# Editing a nanobody against a Dyella universal stress protein

The target is a universal stress protein from Dyella: MANRLLVLYDGSADTRRAVEEALELAAEVHASLFVLAIRLEEEAVSAVEVGERLTQDLVGFAHQGTPLGVDVDASYLDAPTPDLLQQILLAHGIDRIIMGRPEGGASRTNTLLLKALHDDCSIPITVVG

The starting binder is a nanobody, numbered sequentially along its chain: QVQLVESGGGLVQAGDSLRLSCAASGLTFPLQLMGWFRQAPGREREFVASINLVGRPRYGTDSVKGRFAISRDNAKNTMYLQMNSLKPEDTAVYYCAASRVYLPDSGYDYWGQGTQVTVSS

Modelled complex:
């Protein structure tokens, strides 16, 4: 039974919606939530500014968890490789990944996540949205 | 280049309070985990407290929990340790540490020089 969920966040409307749905799901199933924010390597020139903005968003998500009774933890990764992402997933004891459904069917964030899960990583995925 | 500088240490009496500060500079990215460690003469370095990016604290022992409070100000890149009801056994050099990556069992990437806290009876 899942007791710690993970959702990726990249600042987009699609991943923001996925975090909000993951919060509701975590409340429903009495799980904790880990929100992992990422900046994609080729996304922006101002990596510092993106990191600061995403960090503010993570603090907000943690506050949203409080009235829902959801324990929210979070981290930020700057342009992670699939190997680093997998390392984080395993180290934090993630039982299930919540993946948002991107508008248009394509997502660099989802592609990175799927690369991190290939072969030796069998964490189940739940698609929302 | 990331540098961590501690301040606020000193000599106090048992029962007093102190507030330690750790200022980070040279950042090109948010520090994911910041923490305090302490080392008394002849003893191994001991984890005191940590705080992650969203302000969630963790404390090393029950005797520290309830007396010490960790906090961070992301806008100032500064972490604090409020130490109340100090005891002689709290005497140690206190070190600030930080990590770029939030890994529960890994070490810290950056360390400060330490600040002395001495609590007399």
């Amino acid at each position: 039974m899942a007791n710690r969920l993970l959702v990726l966040y990249d600042g987009s409307a699609d991943t923001r919606r996925a975090v909000e749905e993951a919060l509701e799901l975590a409340a429903e199933v009495h799980a904790s939530l880990f929100v992992l924010a990422i900046r994609l390597e080729e996304e922006a020139v101002s990596a510092v500014e993106v990191g600061e903005r995403l960090t503010q968003d993570l603090v907000g998500f943690a506050h949203q968890g409080t009235p829902l009774g959801v324990d929210v933890d979070a981290s930020y990764l700057d342009a992670p490789t699939p190997d680093l992402l997998q390392q984080i997933l395993l180290a934090h004891g993630i039982d299930r990944i919540i993946m948002g459904r991107p508008e248009g069917g394509a997502s660099r964030t989802n592609t990175l996540l799927l690369k991190a899960l290939h072969d030796d990583c069998s964490i189940p995925i739940t698609v929302v949205g | 280049q990331v540098q961590l500088v501690e301040s606020g240490g000193g000599l106090v009496q048992a029962g007093d309070s102190l507030r330690l500060s750790c200022a980070a500079s040279g950042l090109t990215f948010p520090l994911q985990l910041m923490g305090w460690f302490r080392q008394a003469p002849g003893r191994e370095r001991e984890f005191v407290a940590s705080i992650n990016l969203v302000g969630r604290p963790r404390y090393g022992t029950d005797s520290v929990k309830g007396r010490f409070a960790i906090s961070r100000d992301n806008a100032k890149n500064t972490m604090y340790l409020q130490m109340n009801s100090l005891k002689p056994e709290d005497t140690a050099v206190y070190y600030c540490a930080a990590s770029r990556v939030y890994l529960p069992d890994s070490g810290y990437d950056y360390w400060g020089q330490g600040t002395q806290v001495t609590v007399s009876s």

Every structure and outcome here is a computed prediction, untested by experiment.

## 1. Tyrosine 102 to phenylalanine

Changing tyrosine 102 to phenylalanine in the binder's CDR3 loop lowers predicted affinity. Tyr102 hydrogen-bonds to the target's Asp73 and the backbone of His92, and rests against Phe34, Asp73, Ser75 and His92. Phenylalanine keeps the Ser75 and His92 contacts but loses Asp73 and Phe34. The missing hydroxyl probably both supplies a bond and helps seat the ring.

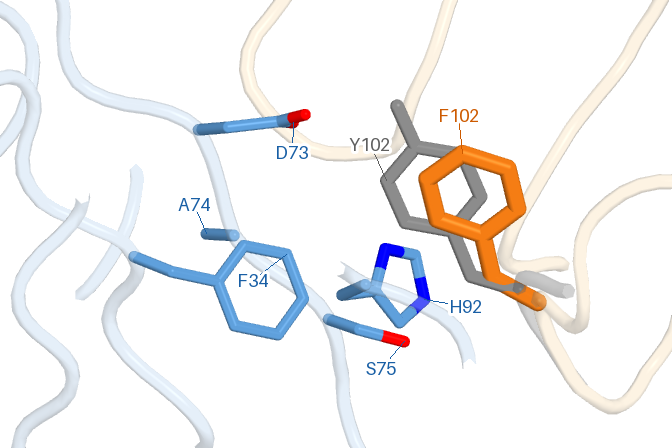
Tyrosine 102 to phenylalanine near Phe34, Asp73, Ser75 and His92, with the old side chain gray, the new one orange and target residues blue. These views use one predicted model apiece and draw its polar contacts as dashes; a bond that most other predictions lack is treated as absent in the text.

## 2. Asparagine 52 to tryptophan

With asparagine 52 to tryptophan in CDR2, the variant ranks far lower. The binder's small Asn52 hydrogen-bonds to Asp73 on a target strand. With tryptophan, no reliable binding arrangement emerges, so crowding by the large ring is only a plausible guess.

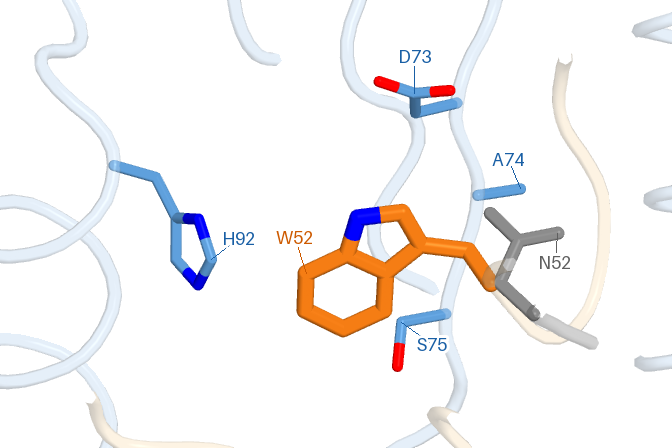
Asparagine 52 to tryptophan near the target's Asp73, Ala74, Ser75 and His92.

## 3. Leucine 103 to asparagine

Leucine 103 to asparagine, in CDR3, underperforms in silico. Leucine lies against Gln87 and Ile88 on a target helix, whereas asparagine only grazes Leu84. The binder also shifts, and its Pro30 trades the target's Gly51 and Tyr76 for Thr55. A polar amide seems a poor substitute for leucine's hydrophobic surface.

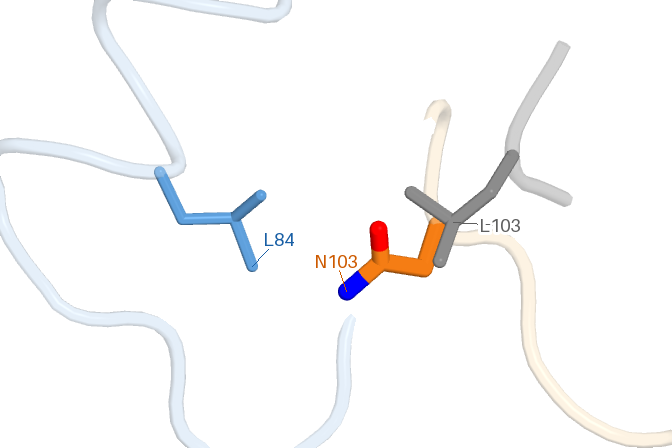
Leucine 103 to asparagine near the target's Leu84, with the old binder overlaid on the new pose.

## 4. Valine 101 to leucine

Valine 101 to leucine, also in CDR3, raises predicted affinity. Valine brushes the target's Ile88, while the longer leucine reaches toward Leu77 and Leu84. It may suit this greasy patch better, though such light contacts explain little. This variant becomes the current lead.

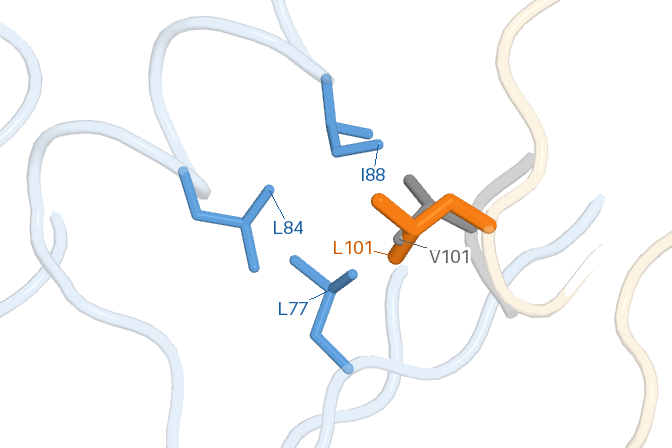
Valine 101 to leucine near the target's Leu77, Leu84 and Ile88.

## 5. Tyrosine 102 to asparagine

Tyrosine 102 to asparagine ranks lower than the current lead. Asparagine hydrogen-bonds to the target's Asp73, Ser75 and Ala74 backbone and retains the His92 contacts. It gives up the ring's packing against Phe34, Asp73 and Ser75, and the new bonds apparently cannot compensate.

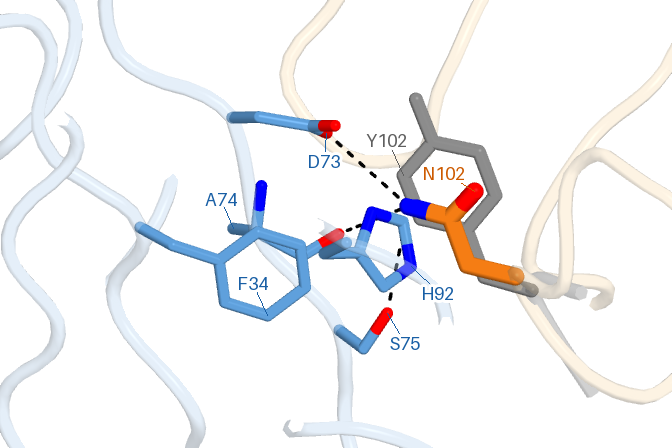
Tyrosine 102 to asparagine beside the target's Phe34, Asp73, Ala74, Ser75 and His92.

## 6. Leucine 103 to threonine

Predicted affinity falls with leucine 103 to threonine. The shorter side chain meets the target's Ala91 but leaves Gln87 and Ile88. Like asparagine, threonine is smaller and more polar than leucine, suggesting that this helix prefers a substantial hydrophobic partner.

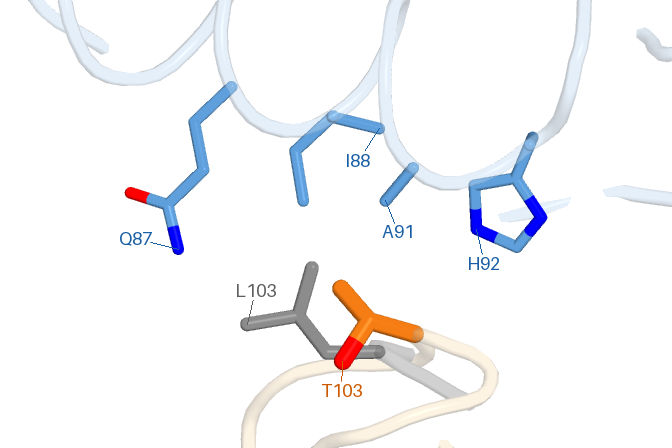
Leucine 103 to threonine beside the target's Gln87, Ile88, Ala91 and His92.

## 7. Valine 54 to isoleucine

Valine 54 to isoleucine, in CDR2, outperforms the current lead in silico. Valine nestles between the target's helical Leu58, Val59 and Ala62 and its strand residue Ala74. Isoleucine exchanges Ala62 for Asp73 and keeps the rest. Its extra carbon may fill this mostly hydrophobic groove more snugly. The edit carries forward alongside Leu101.

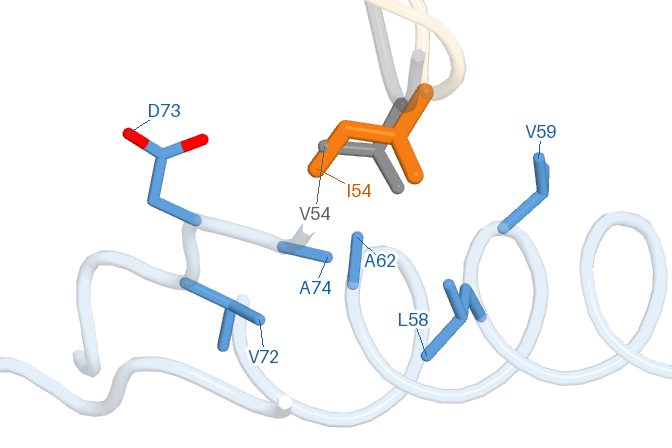
Valine 54 to isoleucine among the target's Leu58, Val59, Ala62, Asp73 and Ala74.

## 8. Asparagine 52 to tyrosine

The variant carrying asparagine 52 to tyrosine underperforms badly in silico. As with tryptophan, its placement on the target is too uncertain to interpret. Tyrosine could in principle replace asparagine's hydrogen bond to the target's Asp73, but its hydroxyl sits much farther from the backbone, probably too far for this spot.

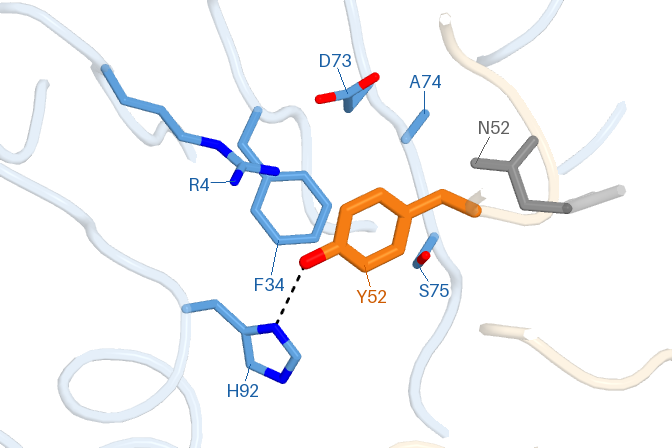
Asparagine 52 to tyrosine near the target's Phe34, Asp73, Ser75 and His92.

## 9. Tyrosine 102 to histidine

Tyrosine 102 to histidine brings a steep drop in predicted affinity. Histidine holds on to the target's His92 but loses Phe34, Asp73 and Ser75. Although aromatic and polar, it seems too short to span the site as tyrosine does.

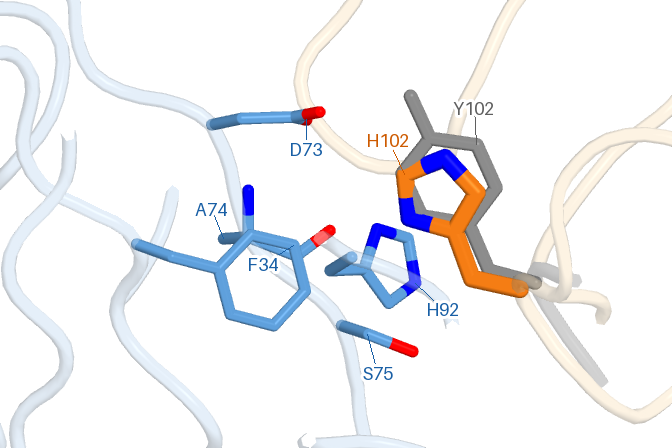
Tyrosine 102 to histidine beside the target's Phe34, Asp73, Ser75 and His92.

## 10. Asparagine 52 to leucine

After asparagine 52 to leucine, the design ranks much lower. The hydrogen bond to the target's Asp73 gives way to a faint touch, and the binder's Leu53 and Ile54 lose Ser75 and Val59, respectively. Leucine is close to asparagine in size, so bulk alone is unlikely to explain this position. It appears to need a side chain that is both compact and polar.

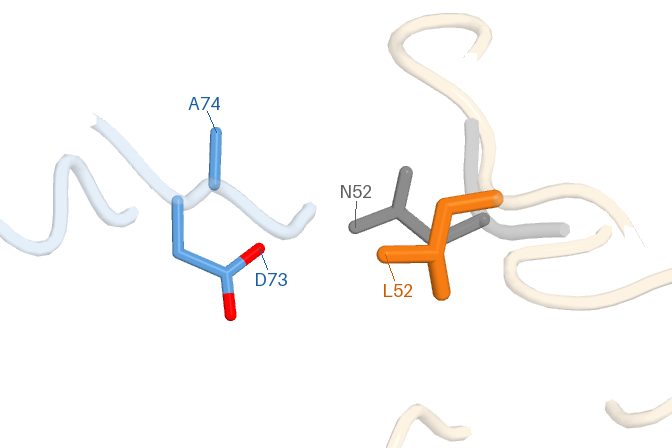
Asparagine 52 to leucine beside the target's Asp73 and Ala74.

## 11. Glutamine 32 to leucine

In CDR1, glutamine 32 to leucine gives lower predicted affinity. Glutamine hydrogen-bonds to the target's Ser75 and the backbone of Tyr76, while also leaning on Tyr76. Leucine preserves only the packing, likely leaving the strand's polar groups without a partner. The binder's Pro30 also loses touch with the target's Gly51.

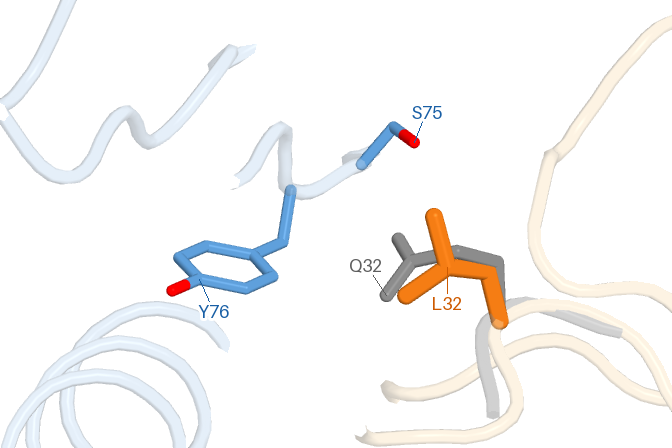
Glutamine 32 to leucine beside the target's Ser75 and Tyr76.

## 12. Phenylalanine 29 to tryptophan

Phenylalanine 29 to tryptophan, in CDR1, ranks about level with the current lead. Phe29 has no consistent target contact here, and tryptophan merely skims the target's Asp78. The binder's Pro30 loses Gly51 and Tyr76 on the target at no evident net cost. The edit is not kept.

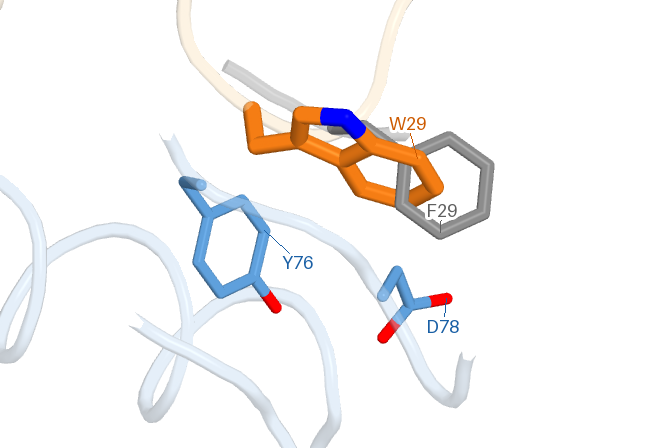
Phenylalanine 29 to tryptophan near the target's Tyr76 and Asp78.

## 13. Tyrosine 102 to glutamate

In silico, tyrosine 102 to glutamate underperforms. Of tyrosine's contacts, only the backbone hydrogen bond to the target's His92 survives, and the binder's Pro104 also comes away from His92. Glutamate lacks the ring, and its negative charge is probably unwelcome near the target's Asp73. The contacts do not explain why histidine fares worse still.

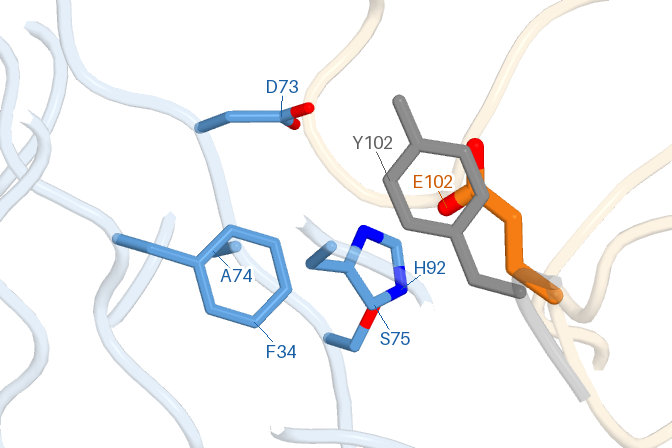
Tyrosine 102 to glutamate beside the target's Phe34, Asp73, Ser75 and His92.

## 14. Arginine 56 to tyrosine

Predicted affinity is far lower with arginine 56 to tyrosine in CDR2. In the current lead, arginine forms salt bridges with the target's Asp71 and Asp73 and hydrogen-bonds to the Val72 backbone. Tyrosine manages only a hydrogen bond to Asp71. Losing the positive charge against this acidic patch is the likely cause.

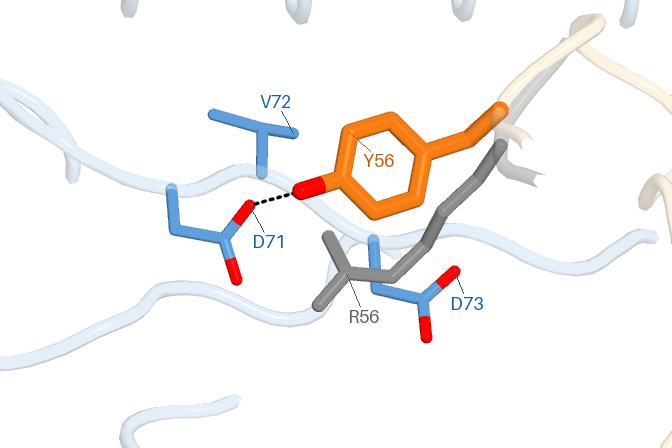
Arginine 56 to tyrosine beside the target's Asp71, Val72 and Asp73.

## 15. Leucine 31 to phenylalanine

Leucine 31 to phenylalanine, in CDR1, ranks higher. Neither side chain makes lasting contact with the target, but the neighbors change. The binder's Phe29 now settles against the target's Gly51, Glu52 and Tyr76, while Pro30 releases Gly51 and Tyr76, and Leu53 releases Ser75. The benefit is probably indirect, through a reshaped loop. Phe31 joins Ile54 and Leu101 in the current lead.

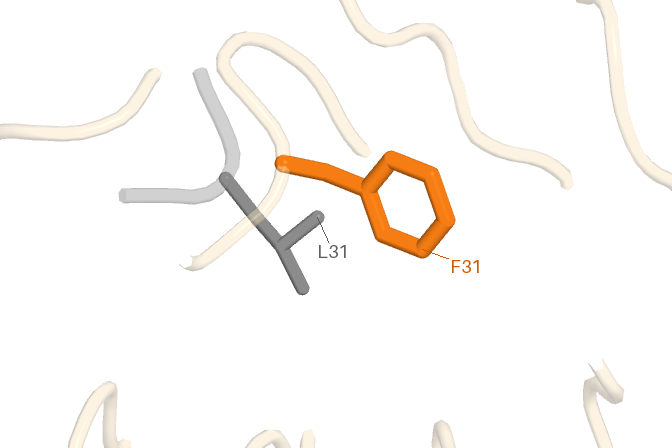
Leucine 31 to phenylalanine, with no target residue close enough to draw.

## 16. Phenylalanine 29 to tyrosine

Phenylalanine 29 to tyrosine underperforms the current lead in silico. The ring stays on the target's Tyr76 but trades Gly51 and Glu52 for Asp78, and the binder's Asn52 loses a hydrogen bond to the target's Ala74 backbone. The added hydroxyl may fit poorly against the helix. Tryptophan was tolerated here, but that was before Phe29 had engaged the target.

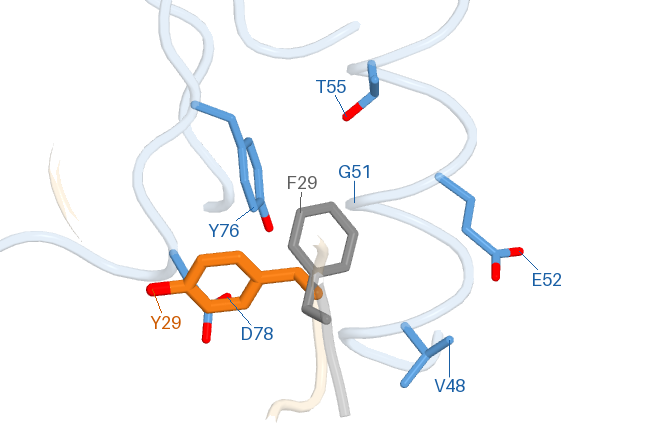
Phenylalanine 29 to tyrosine near the target's Gly51, Glu52, Tyr76 and Asp78.

## The final design and what the target wants

The best design combines valine 101 to leucine, valine 54 to isoleucine and leucine 31 to phenylalanine. It ranks far higher than the start, and its interface is predicted with confidence.

Final sequence: QVQLVESGGGLVQAGDSLRLSCAASGLTFPFQLMGWFRQAPGREREFVASINLIGRPRYGTDSVKGRFAISRDNAKNTMYLQMNSLKPEDTAVYYCAASRLYLPDSGYDYWGQGTQVTVSS

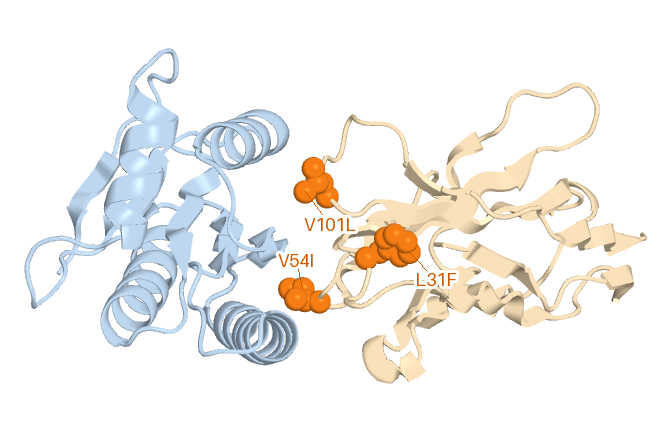
The final complex, with the target pale blue, the binder pale orange and side chains that differ from the start as orange spheres.

The predictions favor precise polar partners along the target's stretch from Asp71 to Tyr76. On the binder, that means a compact amide at 52 for Asp73 and the Ala74 backbone, arginine at 56 for Asp71 and Asp73, and glutamine at 32 for Ser75 and Tyr76. Position 102 prefers tyrosine, whose ring packs between Phe34, Ser75 and His92 while its hydroxyl reaches Asp73.

Around this center, they favor hydrophobic side chains facing the target's helices: isoleucine at 54 against Leu58 and Val59, leucine at 101 against Leu84, and leucine at 103 against Gln87 and Ile88. Phenylalanine at 31 appears to help indirectly, letting Phe29 cover the target's Gly51, Glu52 and Tyr76. The binder's Leu53 and Pro104 also make contact but were never varied.

The largest predicted losses come from aromatic or nonpolar residues at 52, tyrosine in place of the charge at 56, and histidine at 102. The predictions also argue against the other replacements tried for Tyr102, small polar residues at 103, leucine at 32, and a hydroxyl on Phe29 once it meets the target.